The surface this binder covers is made mostly of loops, edged by short stretches of helix. It runs from a loop carrying a cysteine, across an exposed methionine and phenylalanine, to flanking arginines. It belongs to a thioredoxin family protein from Actinomycetota, and the sequence shown may be one domain of that protein.

Target sequence: MRITILTQASCHACDQAKLVLSRLAADYSFRVETIGLDTDEGRALAARNGVMFAPGVLIDGVMFSYGRLSEKRLRRHLSRSAVDTPGQPGPDRRRPSAAAHHNELHK

The starting design, a minibinder of 69 residues: QIIVPLAGGYYARIIEKSKDYYKVEIYDPKDKDKNYALFQGVYLIKDKNNTIENVIEILKEFIDDYLAQ

Folding the sequences together gives this model.
Amino acid sequence: MRITILTQASCHACDQAKLVLSRLAADYSFRVETIGLDTDEGRALAARNGVMFAPGVLIDGVMFSYGRLSEKRLRRHLSRSAVDTPGQPGPDRRRPSAAAHHNELHK
Amino acid sequence: QIIVPLAGGYYARIIEKSKDYYKVEIYDPKDKDKNYALFQGVYLIKDKNNTIENVIEILKEFIDDYLAQ
Repeated sequence: MRITILTQASCHACDQAKLVLSRLAADYSFRVETIGLDTDEGRALAARNGVMFAPGVLIDGVMFSYGRLSEKRLRRHLSRSAVDTPGQPGPDRRRPSAAAHHNELHK
Repeated sequence: QIIVPLAGGYYARIIEKSKDYYKVEIYDPKDKDKNYALFQGVYLIKDKNNTIENVIEILKEFIDDYLAQ
């Protein structure tokens, strides 16, 4: 699993997101890629993925959140991930994605 | 540079960094460090959806959502 964080220097929310990832690395296995929004690559990724504010978080290239990174939401996502259980036990229930349109903006 | 007042006393700066993009910085009124934003964003100027008016709407919605949590 690869987590990409789109960041800016001198950004409080970006600093907090890095701390969130550091805490979760104690409990889960993932790689962190940091890409600055002041680079051509960072700007293109933000535009392609609809990341309106740093920090932007992509999980395996898919936009997870932008703005404040919720440790609780990301921990919940990592606990449901196939990374910890390769066969994902009991996945037969079709659980609709949460219809939280801007839930990534939650504290 | 453009200063945009937002809800809760928050405000944003919209800064044309080059002919290619705007930088947007959002500040918490309680934070005295004016060189350290709460949030930052980058908007490509060639994208027709990134007019100043649309960026201002994005800012207002973003901060309204942030404050509603």

All structures and binding effects here are computed and would need confirming by experiment.

In the starting model, the binder's fourth strand and the loop before it form backbone hydrogen bonds with target S10, H12, A13 and A54. The binder's helix lies over target M52, F53 and the stretch from Y66 to R68, while binder Y21, V42 and L44 gather at target R43. Each candidate is made from the best design so far and compared with it.

The F62→E variant probably binds far less strongly. Binder F62 projects from the helix onto target F53, Y66 and G67, and with glutamate there the binder cannot be placed reliably on the target. The likely reason is that this aromatic patch suits a nonpolar ring and offers little compensation for burying a charge. F62 stays.

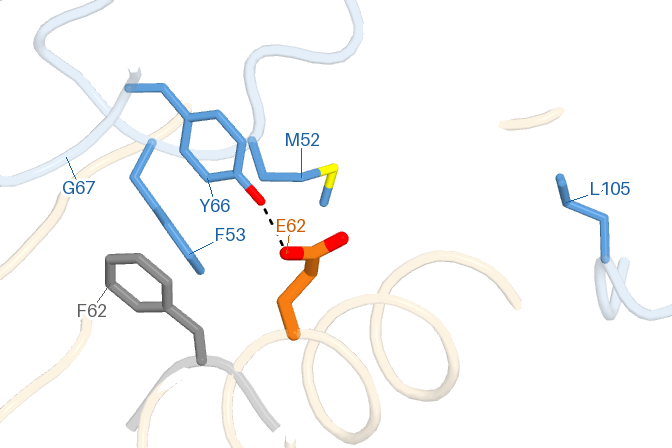
F62→E near target M52, F53, Y66 and G67, with the old side chain in gray, the new one in orange and target residues in blue. Throughout, dashed lines are the polar contacts of just the one model drawn; the text follows the consensus of the predictions, so the two can differ.

With L59→T, predicted binding improves greatly. Both leucine and threonine at this helix position touch target F53, but the packing nearby shifts: binder V24 now reaches that ring, and binder I58 leaves it. The smaller side chain may let the ring settle more comfortably between the binder's helix and sheet. T59 is carried forward.

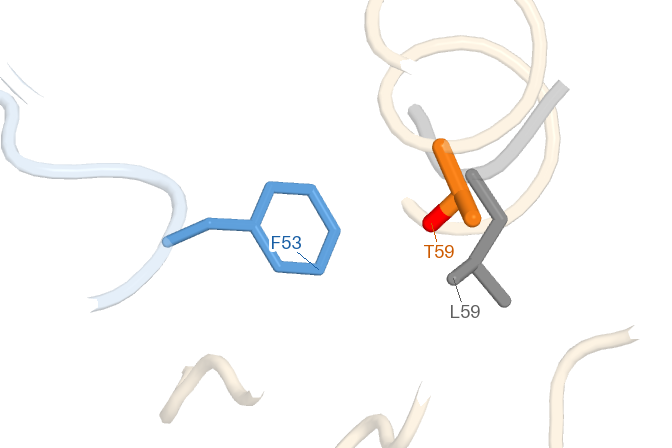
L59→T beside target F53.

Next comes P29→K/Y43→F/V55→I, for which computed binding improves. On the binder's fourth strand, Y43 touched target M52 and hydrogen-bonded to its backbone, whereas F43 gives up that bond and rests against both M52 and F53. Binder positions 29, in a loop, and 55, in the helix, make no lasting target contact before or after. Elsewhere, binder L38 gains contact with target H12, while binder D31 loses its hydrogen bond to that histidine, and binder Y36 and F39 lose packing against target D15 and F53, respectively. A wholly nonpolar ring plausibly suits the hydrophobic patch, but this candidate alone cannot assign the credit. All three mutations are kept.

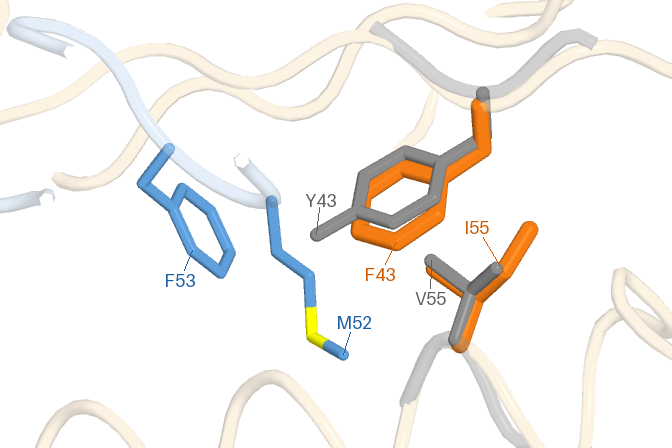
Y43→F and V55→I, shown with target M52 and F53.

Under Q40→N, interaction with the target is expected to be about the same. Binder Q40, on the fourth strand, touches target Q8 and C11 and forms hydrogen bonds to Q8 and the backbone of A9 and S10. The shorter asparagine keeps only the packing against Q8 and the backbone bond to target A54, and binder Y36 also slips off target C11. The lost hydrogen bonds may bring little net gain, since water can satisfy the same groups. Q40 is retained.

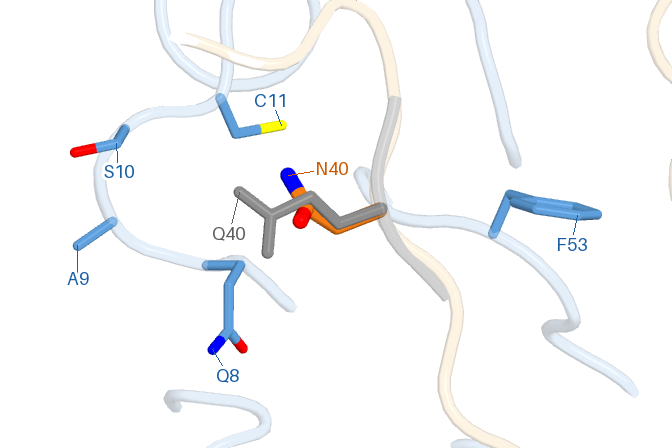
Q40→N among target Q8, A9, S10, C11 and F53.

The K23→H/Y36→L/F62→W variant probably binds about as strongly as the best design so far. Binder position 23, on the third strand, only grazes target Q8 with either residue. Leucine at loop position 36 still covers target S10, C11 and H12 but cannot make tyrosine's hydrogen bond to D15. Tryptophan at 62 meets the same target residues as phenylalanine, although binder F39 loses target G67 and R68, and binder F43 loses target F53. Another aromatic ring thus seems tolerable at 62, with the caution that gains and losses could be cancelling. None of these mutations is adopted.

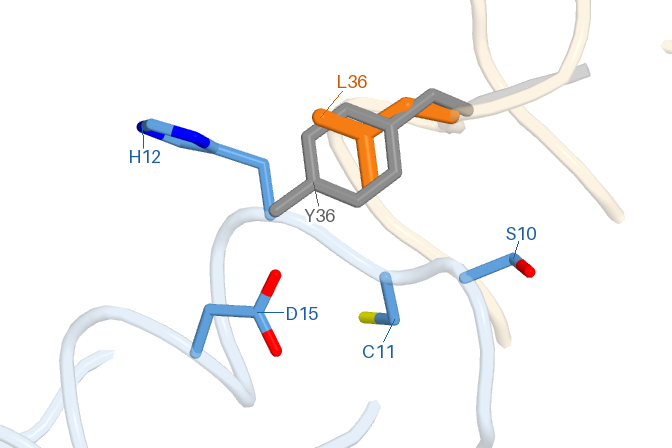
Y36→L alongside target S10, C11, H12 and D15.

As for T59→P, predicted binding suffers badly. Binder T59 rests against target F53, and the proline version yields no trustworthy model of the complex. Proline lacks the backbone NH that a helix uses for hydrogen bonding, so it probably distorts the helix that covers this patch. T59 remains.

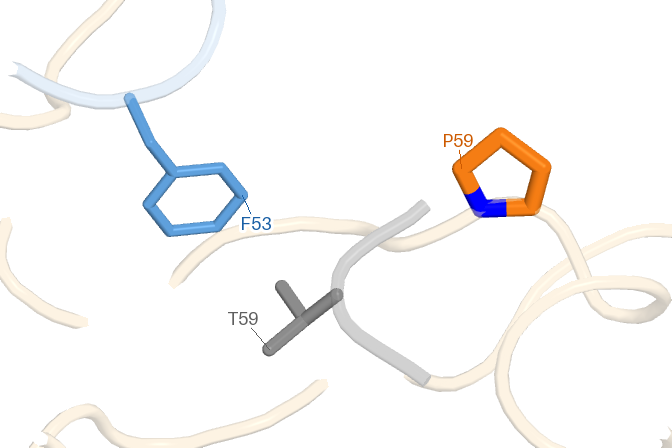
T59→P near target F53, with the variant superimposed on the earlier design's pose.

The next mutation is Y36→K, and modelled binding holds. Lysine in this binder loop lies along target S10, C11 and H12 as tyrosine did, and replaces the hydrogen bond to target D15 with a salt bridge. Meanwhile binder L38 and Q40 lose their packing against target H12 and C11, respectively. Together with the leucine result, this suggests that covering the surface matters more here than any particular polar bond. The design keeps Y36.

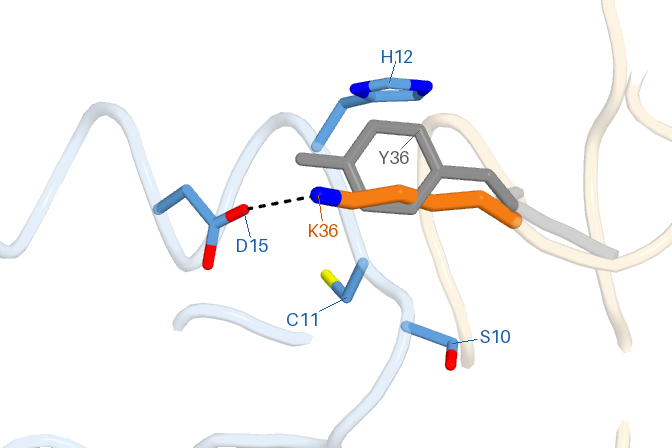
Y36→K with target S10, C11, H12 and D15.

Under Y21→E/N35→S/V42→N, interaction with the target is predicted to be strongly disfavoured. Binder Y21, on the third strand, lay against target R43, but glutamate finds no stable partner. Binder V42 touched target L37 and R43, whereas asparagine hydrogen-bonds to target Q8 instead. Serine at loop position 35 loses a faint contact with target S10. The losses spread: binder L44 leaves target R43, binder Y36 leaves target C11, and binder A37 loses its backbone bond to target S10. Dismantling the packing around the arginine is a plausible cause, though no single mutation can be blamed. All three are discarded.

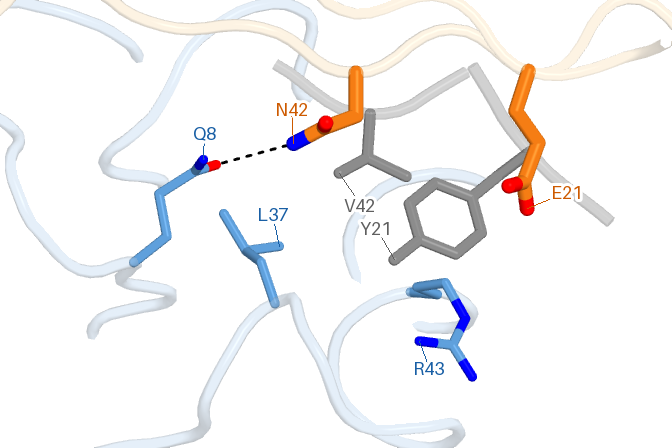
V42→N and Y21→E, shown with target Q8, L37 and R43.

The L44→G variant probably binds about as strongly as the best design so far. Binder L44, on the fourth strand, touches target R43 and A47, and glycine makes neither contact. These contacts appear dispensable, a reminder that touching the target need not mean contributing much. With no gain from the change, L44 stays.

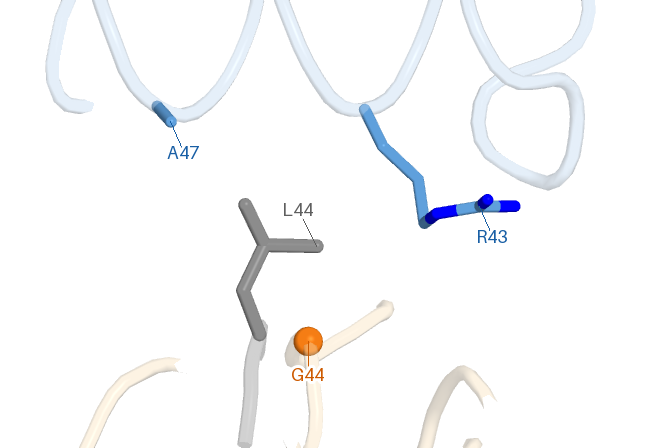
L44→G beside target R43 and A47.

With Q69→D, computed binding is essentially unaffected. The binder's last residue, Q69, hydrogen-bonds to target R68, while aspartate makes no persistent contact despite its complementary charge. Chain ends are often mobile and exposed to water, which may explain why the bond counts for little. Q69 is left in place.

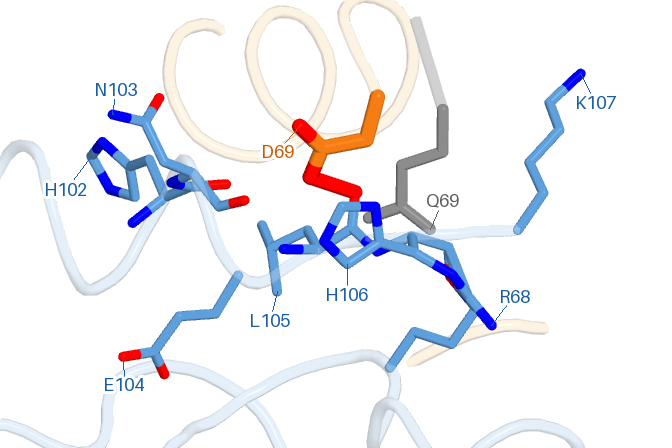
Q69→D with target R68 and the target's tail from H102 to K107.

Turning to Y21→D, predicted binding worsens. Aspartate loses the contact that the binder's tyrosine made with target R43. Binder V42 also leaves that arginine for target M52 and F53, gaining a backbone bond to M52, while binder F43 loses its contact with the methionine. Neither acidic residue tried at 21 pairs steadily with the arginine, which suggests that a ring lying against it suits this geometry better than an opposite charge. Y21 is retained.

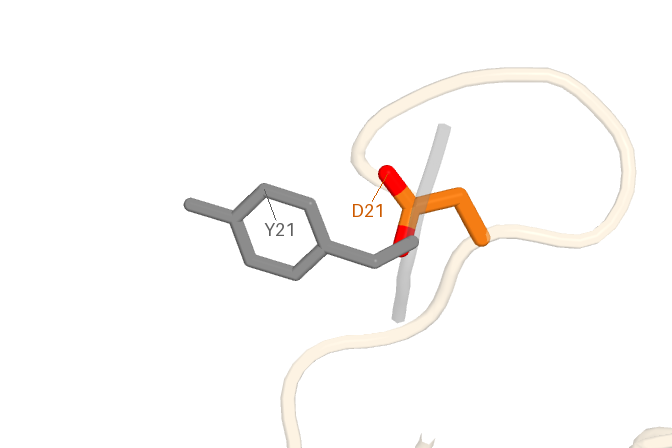
Y21→D, with the old binder superimposed on the new pose and no target residue near enough to draw.

Under Y21→W, interaction with the target is expected to be strongly disfavoured. Where binder Y21 rested on target R43, tryptophan gives no dependable bound arrangement, so there are no new contacts to inspect. Its larger double ring may not fit the space. Read with the acidic variants, this implies that size and shape matter at 21 as well as aromatic character. The tyrosine stays again.

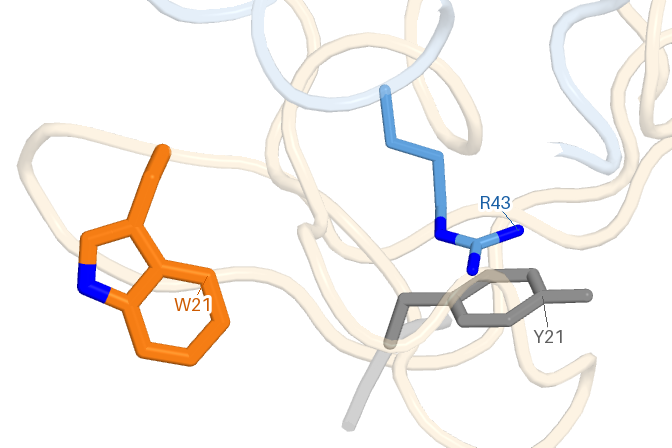
Y21→W near target R43, with the variant overlaid on the earlier design's pose.

The F39→A variant probably binds much less strongly. From the binder's fourth strand, F39 spans target A13, G67 and R68, whereas alanine merely brushes target C11 and A54. Binder L38 also loses contact with target H12, and a new backbone hydrogen bond between binder Y66 and target R68 evidently does not compensate. The ring seems to fill a space between two target segments that a methyl group leaves empty. F39 is kept.

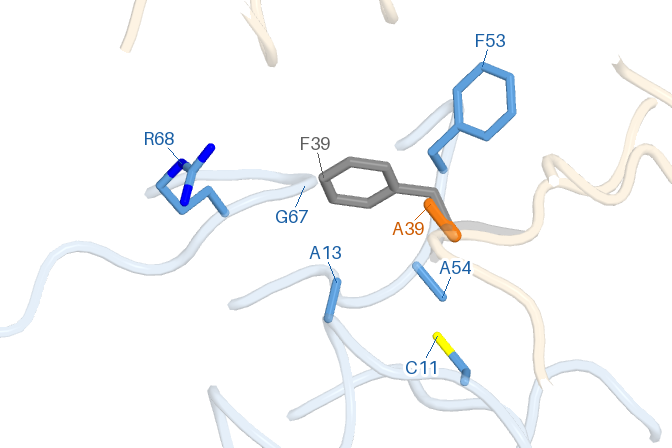
F39→A among target C11, A13, F53, A54, G67 and R68.

With F43→Y, modelled binding suffers. This reverses just one of the three mutations adopted together earlier. The binder's tyrosine regains its hydrogen bond to the backbone of target M52 but loses phenylalanine's packing against M52 and F53. Binder F39 picks up target F53, while binder Y21 and L44 lose target R43 and A47, respectively. Accommodating the hydroxyl appears to cost more than its bond returns, so F43 likely contributed to the earlier gain. It stays.

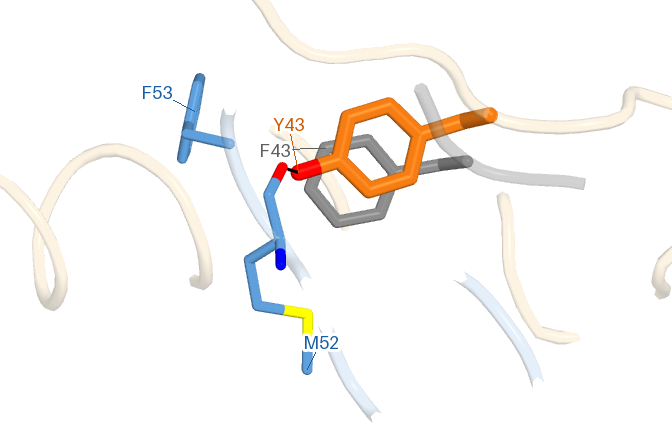
F43→Y beside target M52 and F53.

The next candidate carries E16→Q, and predicted binding improves. Position 16 lies on the binder's second strand and has no sustained contact with the target as either residue, so the contacts do not explain the result. Removing a negative charge might affect the binder's fold or its longer-range electrostatics, but that is conjecture. Q16 joins the best design so far.

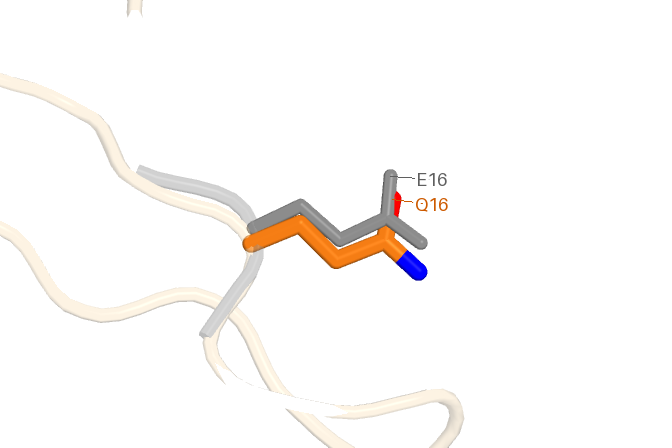
E16→Q, with no target residue close enough to be shown.

Under F43→Y, now made in the design containing Q16, interaction with the target is again predicted to be disfavoured. This time the binder's tyrosine both touches target M52 and hydrogen-bonds to its backbone, yet it still loses target F53, which binder F39 again picks up. That loss is common to both reversals, strengthening the inference that position 43 works best when it reaches both hydrophobic residues. F43 is retained.

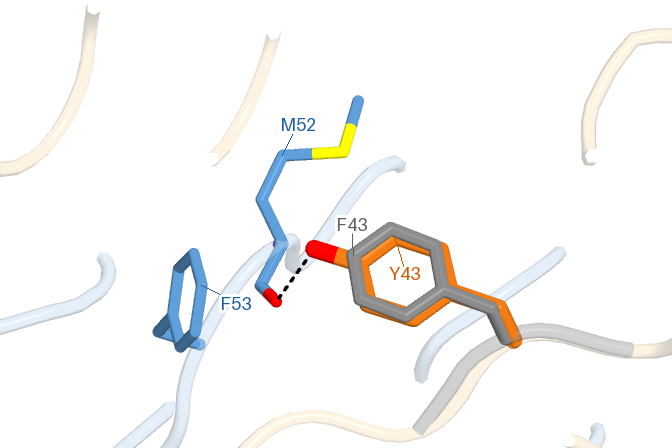
F43→Y in the Q16 design, with target M52 and F53.

The best design overall carries E16→Q/P29→K/Y43→F/V55→I/L59→T. It is predicted to bind far better than the starting design, and its interface is modelled with confidence.

Final sequence: QIIVPLAGGYYARIIQKSKDYYKVEIYDKKDKDKNYALFQGVFLIKDKNNTIENIIEITKEFIDDYLAQ

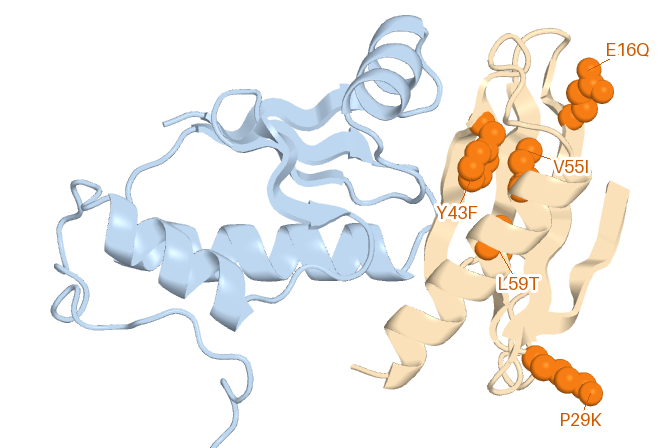
The whole final complex, with the target in pale blue, the binder in pale orange and side chains that differ from the start as orange spheres.

For this target, the predictions favour a binder that pairs its backbone with target S10, H12, A13 and A54, here through binder residues 37, 38 and 40, and surrounds target M52 and F53 with closely fitted, largely nonpolar side chains. On the binder, that means phenylalanine at 43, an aromatic ring at 62 and a compact threonine in preference to leucine at 59. They also favour phenylalanine at binder position 39 to span target A13, G67 and R68, and tyrosine at 21, probably helped by valine at 42, to lie against target R43. Binder positions 36, 40, 44 and 69 look more forgiving, and glutamine is preferred to glutamate at 16 for reasons the contacts leave open.

The changes to avoid in the binder, by these predictions, are an acidic residue at 21 or 62, tryptophan at 21, proline at 59, a small side chain at 39 and a hydroxyl on the ring at 43. Across this surface, well-fitted packing is generally expected to do more for binding than an extra side-chain hydrogen bond or salt bridge.